Researcher: The target is a DUF2807 domain-containing protein from Bacteroidia.

Target sequence: MKYITLVVALAITSFSGLRAQSIETRELAPFENLRISRGINVTLVEGESPMAEIHIENAPTSEVVIEQNSKELSIRMKGRTYGDEVAVNVYLHFQNLKNINILSGGGLYSQWDIELEKLRIEAGSNTEIELLELTIGELEISAATTEIELAGEANIFRLNATAGADVKAGEFHVKEADIRANTGADIEIWVTEKLKARLGTGSELKYKGNPPVVESSLSLGAKIDAVEDFWD

Starting binder: NEEAKKKFIKAFKELAEIYKKEVGVDNENFKHIQSDYDLLKDDEDLTAEEWKEFGSILLLDLKAEILFARLDKEEEEEEEKKQ

Computed backbone of the complex, before any changes:
């Protein structure tokens, strides 16, 4: 009978895919600055009080160190020898944020919409940023080899991208953008009023929004293209 | 600007030596940081401002890793005293 075989196969597959998961909640003091250590993924959640909900696979939650000094919150792992099977996700409840530092191997995400006046993010090598429901006055990102996806809206977007950073911000509608890209960075944006771009060393910028003001400086194999439709 | 490039290269090399002593070179993140450094140091199209901006990103990574290595040692020493 086909059903008996499927049940056994599903049960075997399910058991082989299980991971041990531990969850812990920690109350925090107020913070406005966040530092994410390597190997830690932080999902931002706007909330009423500062707290961290730690989800870790294949290690105890005690291996996650959270330290606070003044308004700075730092999240790291103990030691440096954890393998790929250890996965750390921290749902971080915040009220306001000004600065985020993402160290190599870290990741930054959002669960719901995020509303801020100004935010600066600095991201090291081999990092990931995915913020898909932003309403923000000014966003500034400086990134090395980083995969970045943004959606929502802003008044001002400043981007400094290098070392093959890949920025997909075609659903991030900004009024003014100031883009500096070098060393093979690849950028997609939607800008409606003013675009300022300095592109070098094989970097590429594609933009939508038909801004009436475009100021660009290109060198060494850089490309800039106005596109009409991302659907084609 | 050659002066900004020289300052960055000097700072990176000094921090990389400290990193190797305290963290070790088999760290996957160090390999990525080193790869990005190698790309930037050979890029002849960077301005002085770009050297400062992109260089500071890599230097911050190294500085943070060194700090964490020192904190790990302090925590290890405190645990040993409690035993």
């Amino acid at each position: 009978m086909k059903y008996i075989t499927l049940v056994v196969a599903l049960a075997i597959t399910s058991f082989s895919g299980l991971r041990a998961q531990s969850i812990e909640t920690r109350e925090l003091a107020p913070f406005e600055n966040l530092r994410i250590s390597r190997g830690i993924n932080v999902t931002l959640v706007e909330g009423e009080s500062p707290m961290a909900e730690i989800h870790i696979e294949n290690a105890p939650t005690s291996e996650v160190v959270i330290e606070q000094n003044s308004k700075e919150l730092s999240i790291r792992m103990k030691g440096r020898t954890y393998g790929d099977e250890v996965a750390v996700n921290v749902y971080l409840h915040f009220q306001n944020l000004k600065n985020i530092n993402i160290l190599s191997g870290g990741g930054l995400y959002s669960q719901w919409d995020i509303e801020l006046e100004k935010l600066r993010i600095e991201a090291g090598s081999n990092t990931e940023i995915e913020l898909l429901e932003l309403t923000i006055g000014e966003l500034e990102i400086s990134a090395a080899t980083t995969e970045i996806e943004l959606a929502g809206e802003a008044n001002i977007f400043r981007l400094n991208a290098t070392a093959g950073a890949d920025v997909k911000a075609g659903e991030f509608h900004v009024k003014e953008a100031d883009i500096r890209a070098n060393t093979g960075a690849d950028i997609e944006i939607w800008v409606t009023e003013k675009l300022k771009a300095r592109l070098g060393t094989g970097s590429e910028l594609k933009y939508k929004g038909n801004p009436p003001v475009v100021e660009s400086s290109l060198s060494l194999g850089a490309k800039i293209d106005a596109v009409e439709d991302f659907w084609d | 600007n050659e002066e900004a490039k020289k300052k960055f290269i000097k700072a990176f090399k000094e921090l990389a030596e400290i990193y190797k002593k305290e963290v070790g070179v088999d760290n996957e993140n160090f390999k990525h940081i080193q790869s990005d450094y190698d790309l930037l140091k050979d890029d002849e199209d960077l301005t002085a401002e770009e050297w400062k901006e992109f260089g500071s990103i890599l230097l911050l990574d190294l500085k943070a890793e060194i700090l964490f290595a020192r904190l790990d040692k302090e925590e290890e020493e405190e645990e040993e005293k409690k035993q």

Modeller: All structures and binding effects here come from computation, not measurement.

Researcher: Does a binder with Asn27 to His, Glu50 to Tyr and Phe68 to Trp bind less well than the starting sequence?

Modeller: Yes, far less well, by prediction. Loop residue Asn27 only grazes the target, but in helix 3, Glu50 bonds to target Asn182 and Arg198, and Phe68 rests against target Ser37, Arg76 and Leu103. The bulkier rings may not fit, though the variant has no reliable placement to show which matters.

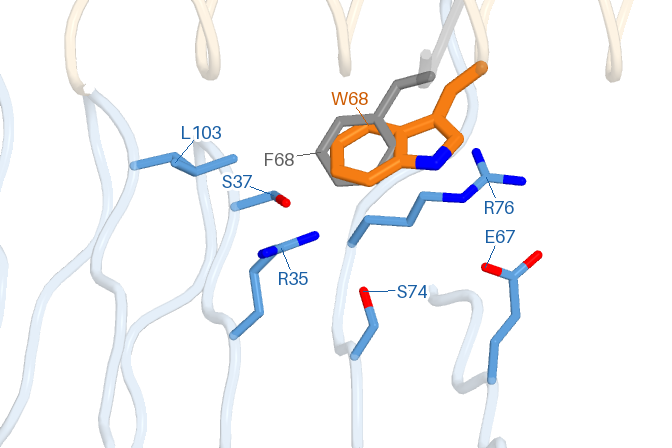
Phe68 to Trp near target Ser37, Arg76 and Leu103, with the old side chain gray, the new one orange and target residues blue. Here and below, any dashes link polar atoms that lie close in one sampled model; only those that persist from model to model count as bonds in the text.

Researcher: With Asp36 to Thr and Phe68 to Tyr, would the complex be more or less stable?

Modeller: Much more stable in the model. In helix 2, Thr36 keeps the aspartate's hydrogen bonds to target Ser125 and Thr145 without carrying a charge. Tyr68 still lies against target Arg76, and its hydroxyl adds a hydrogen bond to target Ser37. Either could be responsible, and both enter the parent sequence, our best so far.

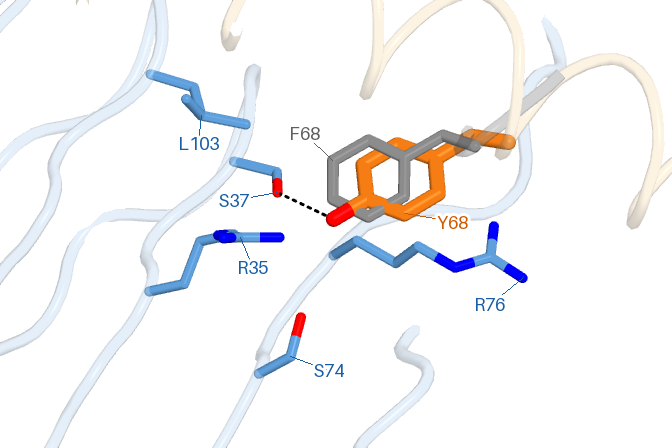
Phe68 to Tyr beside target Ser37, Ser74 and Arg76.

Researcher: Is a variant with Leu46 to Phe and Glu50 to Gln going to bind worse?

Modeller: No, it is predicted to bind better. In the loop before helix 3, Leu46 touches target Asn182, while the larger Phe46 also covers target Thr162. Gln50 preserves the hydrogen bond to target Asn182, so that contact needs no charge. Fuller packing may explain the gain, and both mutations carry forward.

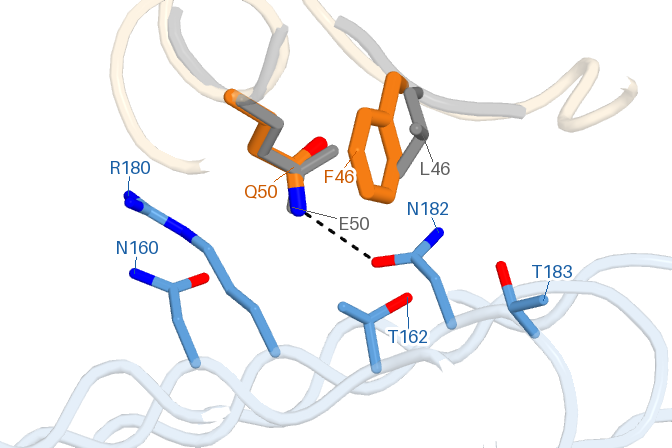
Glu50 to Gln and Leu46 to Phe near target Thr162, Arg180 and Asn182.

Researcher: Do His32 to Gln, Glu53 to Arg and Asp72 to Leu leave the binder weaker than the parent sequence?

Modeller: Yes, far weaker in the prediction, with no dependable binding arrangement. In the parent, helix 2's His32 hydrogen-bonds to target Asn126, while helix 3's Glu53 and Asp72 form salt bridges with target Arg120 and Arg38. Removing both acids and putting a positive charge near Arg120 plausibly hurts.

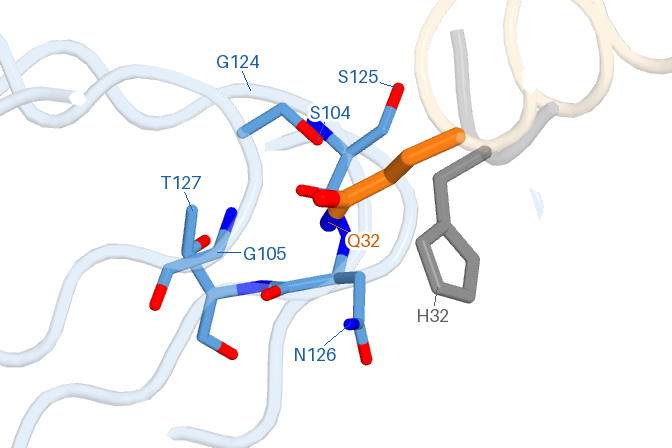
His32 to Gln near target Ser125 and Asn126, with the variant laid onto the earlier design's pose.

Researcher: Would Asn27 to Asp, Leu40 to Ile and Thr47 to Asp make the complex more or less stable?

Modeller: More stable, as computed. Loop positions 27 and 47 have no lasting target contact in the parent, but as aspartates they form salt bridges with target Arg38 and Arg180, respectively. In helix 2, Ile40 extends the leucine's contact with target Thr162 to Ala163. The shares can't be separated, and all three join the parent sequence.

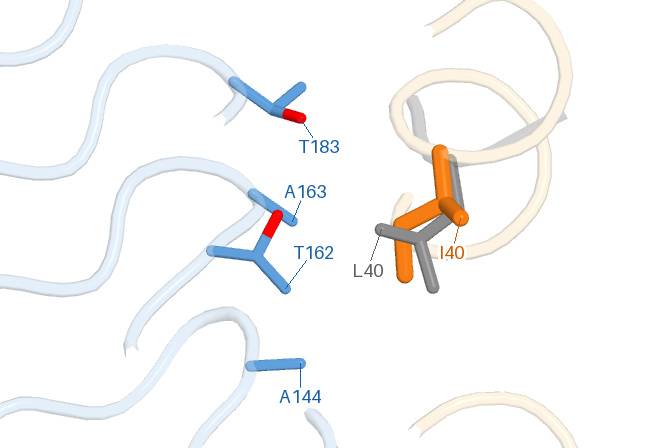
Leu40 to Ile beside target Thr162 and Ala163.

Researcher: Will Ile33 to Thr with Ile40 to Pro bind worse?

Modeller: Yes, predicted binding is far worse, and no convincing complex emerges. These helix 2 isoleucines sit against the target, Ile33 at Ser104 and Ile40 at Thr162 and Ala163. Threonine offers less nonpolar surface, and proline, lacking a backbone NH, may distort the helix.

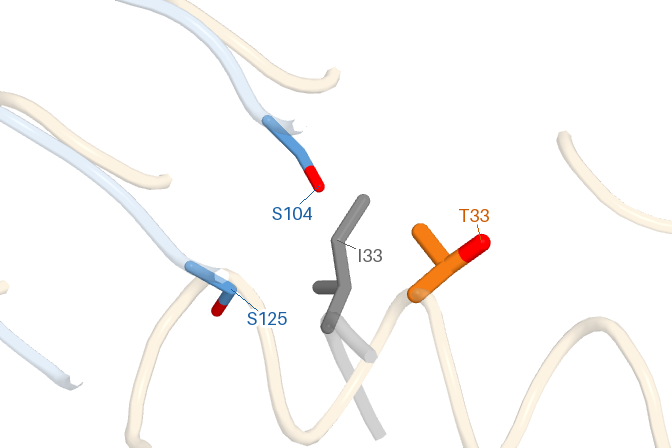
Ile33 to Thr near target Ser104 and Ser125, with the variant laid onto the earlier design's pose.

Researcher: Does the variant with Glu53 to Ile and Tyr68 to Phe bind less well than its parent?

Modeller: No, about as well in the model, so the parent stays. Ile53 gives up the salt bridge to target Arg120 and only brushes Ser142 and Asn160, the glutamate's hydrogen-bond partners. Phe68 loses the tyrosine's hydrogen bond, by now to target Ser74, but lies against target Ser37 and Arg76. Those polar contacts seem dispensable, unless the mutations offset each other.

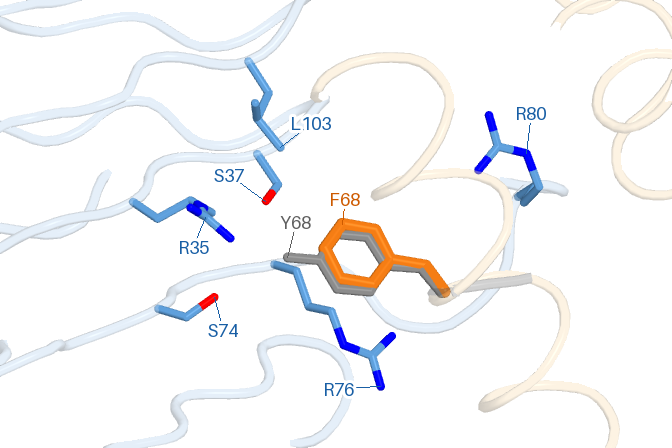
Tyr68 to Phe near target Ser37, Ser74 and Arg76.

Researcher: If Glu53 to Tyr and Tyr68 to Asp went in, would the complex be more or less stable?

Modeller: Far less stable, the prediction says. Tyr53 leans on target Arg120 without the glutamate's bonds. Asp68 gains a salt bridge to target Arg76 but loses the hydrogen bond to target Ser74. Since the previous variant tolerates losing the same bonds, I suspect the bulk at 53 or the missing ring at 68.

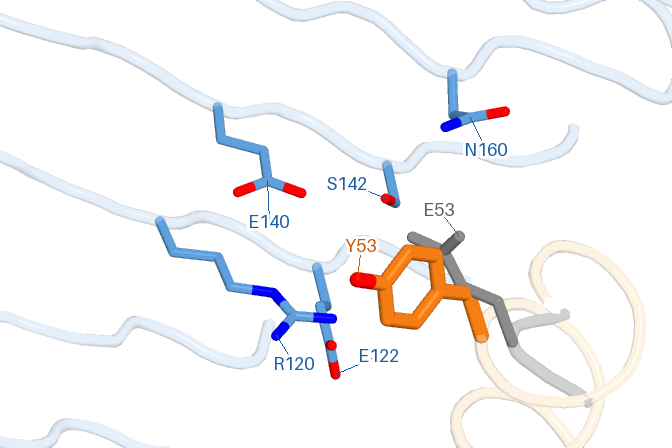
Glu53 to Tyr near target Arg120, Ser142 and Asn160.

Researcher: Is Glu65 to Asp with Leu67 to Lys going to bind worse?

Modeller: No, predicted binding is about equal, and neither is kept. In helix 3, Glu65 pairs with target Arg38 and Arg80, while the shorter Asp65 reaches only Arg38, which apparently suffices. Binder position 67 makes no persistent target contact with either side chain.

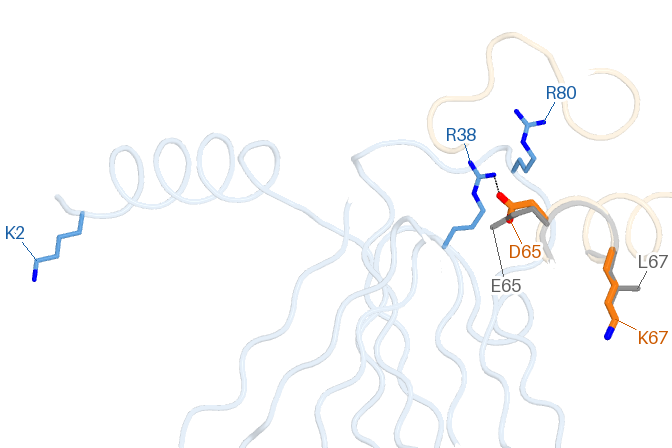
Glu65 to Asp and Leu67 to Lys, with target Arg38 and Arg80.

Researcher: Does the binder hold the target less well with Asp43 to Trp and Phe54 to Tyr?

Modeller: Yes, less well in the computation. Loop residue Asp43 hydrogen-bonds to target Thr183, whereas Trp43 finds no stable contact. In helix 3, Phe54 covers target Ser142, Ala143, Ala144, Asn160 and Thr162. Tyr54 gains a hydrogen bond to the target's Ala161 backbone but loses the first three, perhaps because its hydroxyl shifts the ring. Either change could account for the drop.

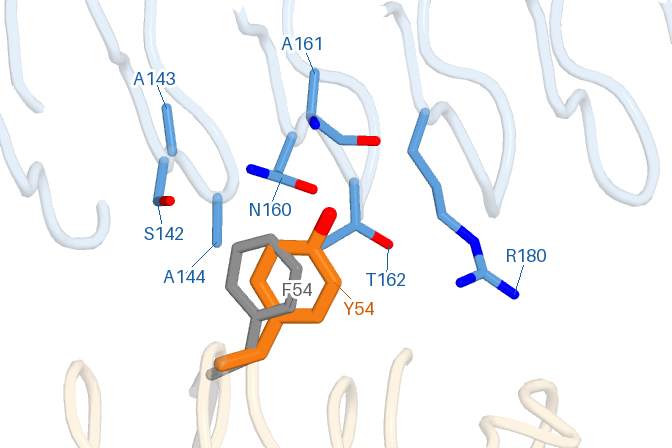
Phe54 to Tyr among target Ser142, Ala143, Asn160, Ala161 and Thr162.

Researcher: With Leu67 to Ile and Glu75 to Ala, is the complex more or less stable?

Modeller: About equally stable as modelled, leaving the parent unchanged. Binder position 67 again stays clear of the target. Farther along helix 3, Ala75 drops the glutamate's salt bridge to target Lys78, suggesting that this pair contributes little, as is common when charges are exposed to water.

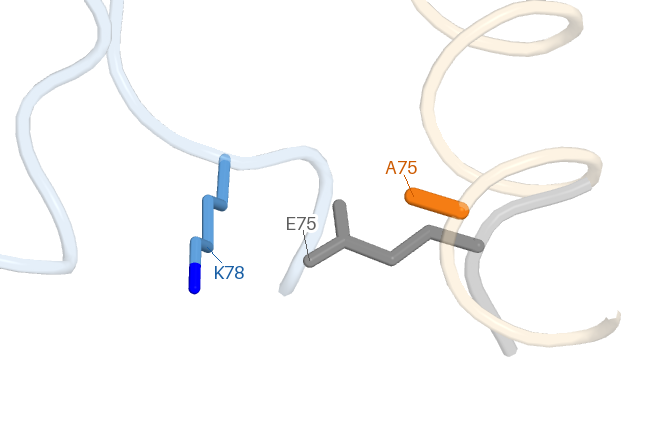
Glu75 to Ala near target Lys78.

Researcher: Will Val23 to Gln, Gln50 to Tyr and Ile57 to Asn bind worse?

Modeller: Yes, far worse by prediction. Helix 1's Val23 touches target Arg80, and Gln23 lets go. Ile57 in helix 3 packs against target Glu122 and Ser142, while Asn57 hardly meets the surface. Tyr50 trades the glutamine's hydrogen bonds to target Asn160, Arg180 and Asn182 for bonds to Ala161 and Thr162. Lost nonpolar packing may be the cost, although both Tyr50 variants fare badly.

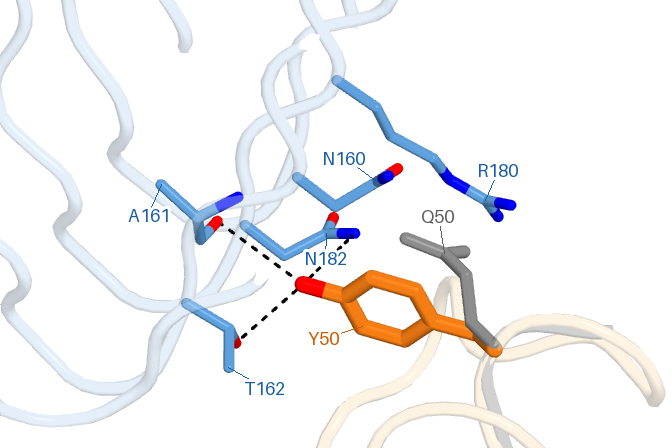
Gln50 to Tyr among target Asn160, Thr162, Arg180 and Asn182.

Researcher: Does His32 to Arg with Asp45 to Thr bind less well than the parent sequence?

Modeller: No, it is expected to bind about as well, and the parent stands. Arg32 still rests on target Asn126, without the histidine's hydrogen bond. In the loop, Thr45 keeps a hydrogen bond to target Thr201 and exchanges the aspartate's bond to Ser219 for bonds to Asn182, which may compensate.

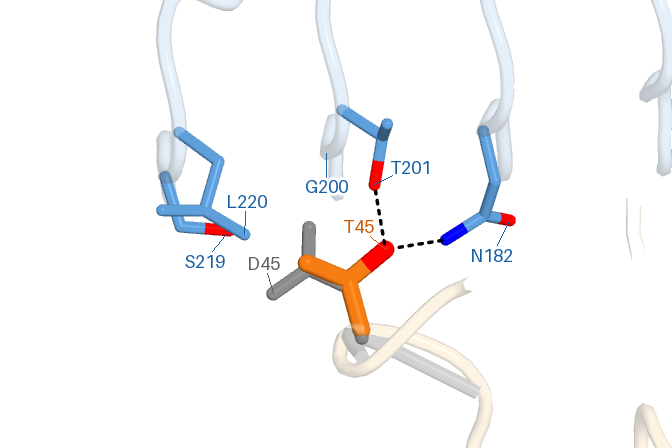
Asp45 to Thr near target Asn182, Thr201 and Ser219.

Researcher: Would Phe46 to Asp and Tyr68 to Asp leave the complex more or less stable?

Modeller: Less stable in the model. Asp46 abandons the phenylalanine's packing on target Thr162 and Asn182. Asp68 again pairs with target Arg76 and loses the bond to Ser74. That salt bridge seems a poor return for two aromatic rings, though neither loss is tested alone.

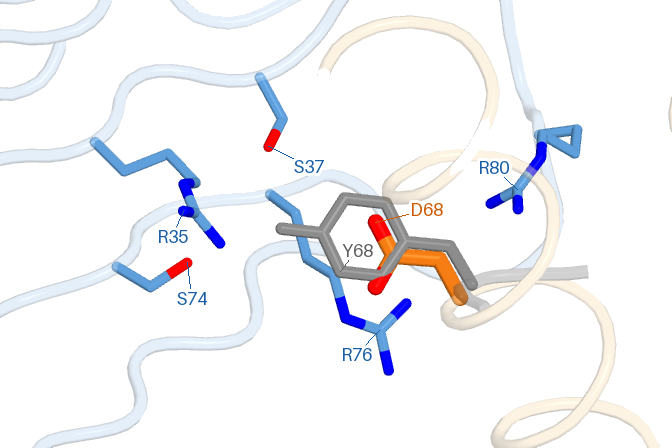
Tyr68 to Asp near target Ser74 and Arg76.

Researcher: Is a variant with Asp43 to Glu, Asp45 to Tyr and Glu53 to Pro going to bind worse?

Modeller: Yes, predicted binding is worse. Glu43 keeps a hydrogen bond to target Thr183 and adds one to Thr201. Tyr45 lies along target Arg198, Leu199 and Gly200 but forfeits the bonds to Thr201 and Ser219. Pro53 retains only contact with target Ser142. Since isoleucine is tolerated at 53, proline's strain on helix 3 or the bonds lost at 45 are likelier causes than the missing charge.

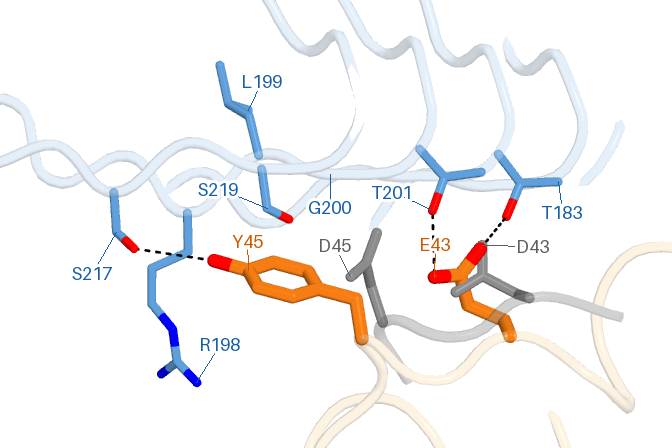
Asp45 to Tyr and Asp43 to Glu near target Thr183, Arg198, Thr201 and Ser219.

Researcher: Which design is best overall?

Modeller: The parent sequence carrying Asp27, Thr36, Ile40, Phe46, Asp47, Gln50 and Tyr68. It is predicted to bind far better than the start, with a confidently modelled interface.

Final binder: NEEAKKKFIKAFKELAEIYKKEVGVDDENFKHIQSTYDLIKDDEDFDAEQWKEFGSILLLDLKAEILYARLDKEEEEEEEKKQ

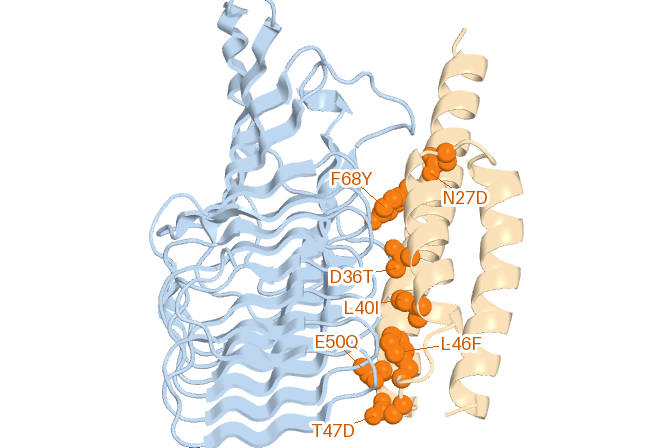
The final complex, with the target pale blue, the binder pale orange and side chains that differ from the start as orange spheres.

Researcher: What does this target want from a binder?

Modeller: The predictions favor nonpolar packing supported by polar contacts, though every inference rests on combined mutations. The binder's Ile33, Ile40, Phe46, Phe54 and Ile57 supply that packing, with Phe or Tyr at 68 against target Arg76. Compact hydrogen-bonding side chains suit binder positions 36, 43, 45 and 50, facing target Ser125, Thr183, Thr201 and Asn182, respectively. Acids at 27, 47, 65 and 72 complement the target's arginines, while binder positions 67 and 75 look permissive.

The predictions argue against prolines in the binder's helices, polar replacements for its packing residues, large rings at 43, 45 and 50, Arg or Tyr at 53, and Trp or Asp at 68.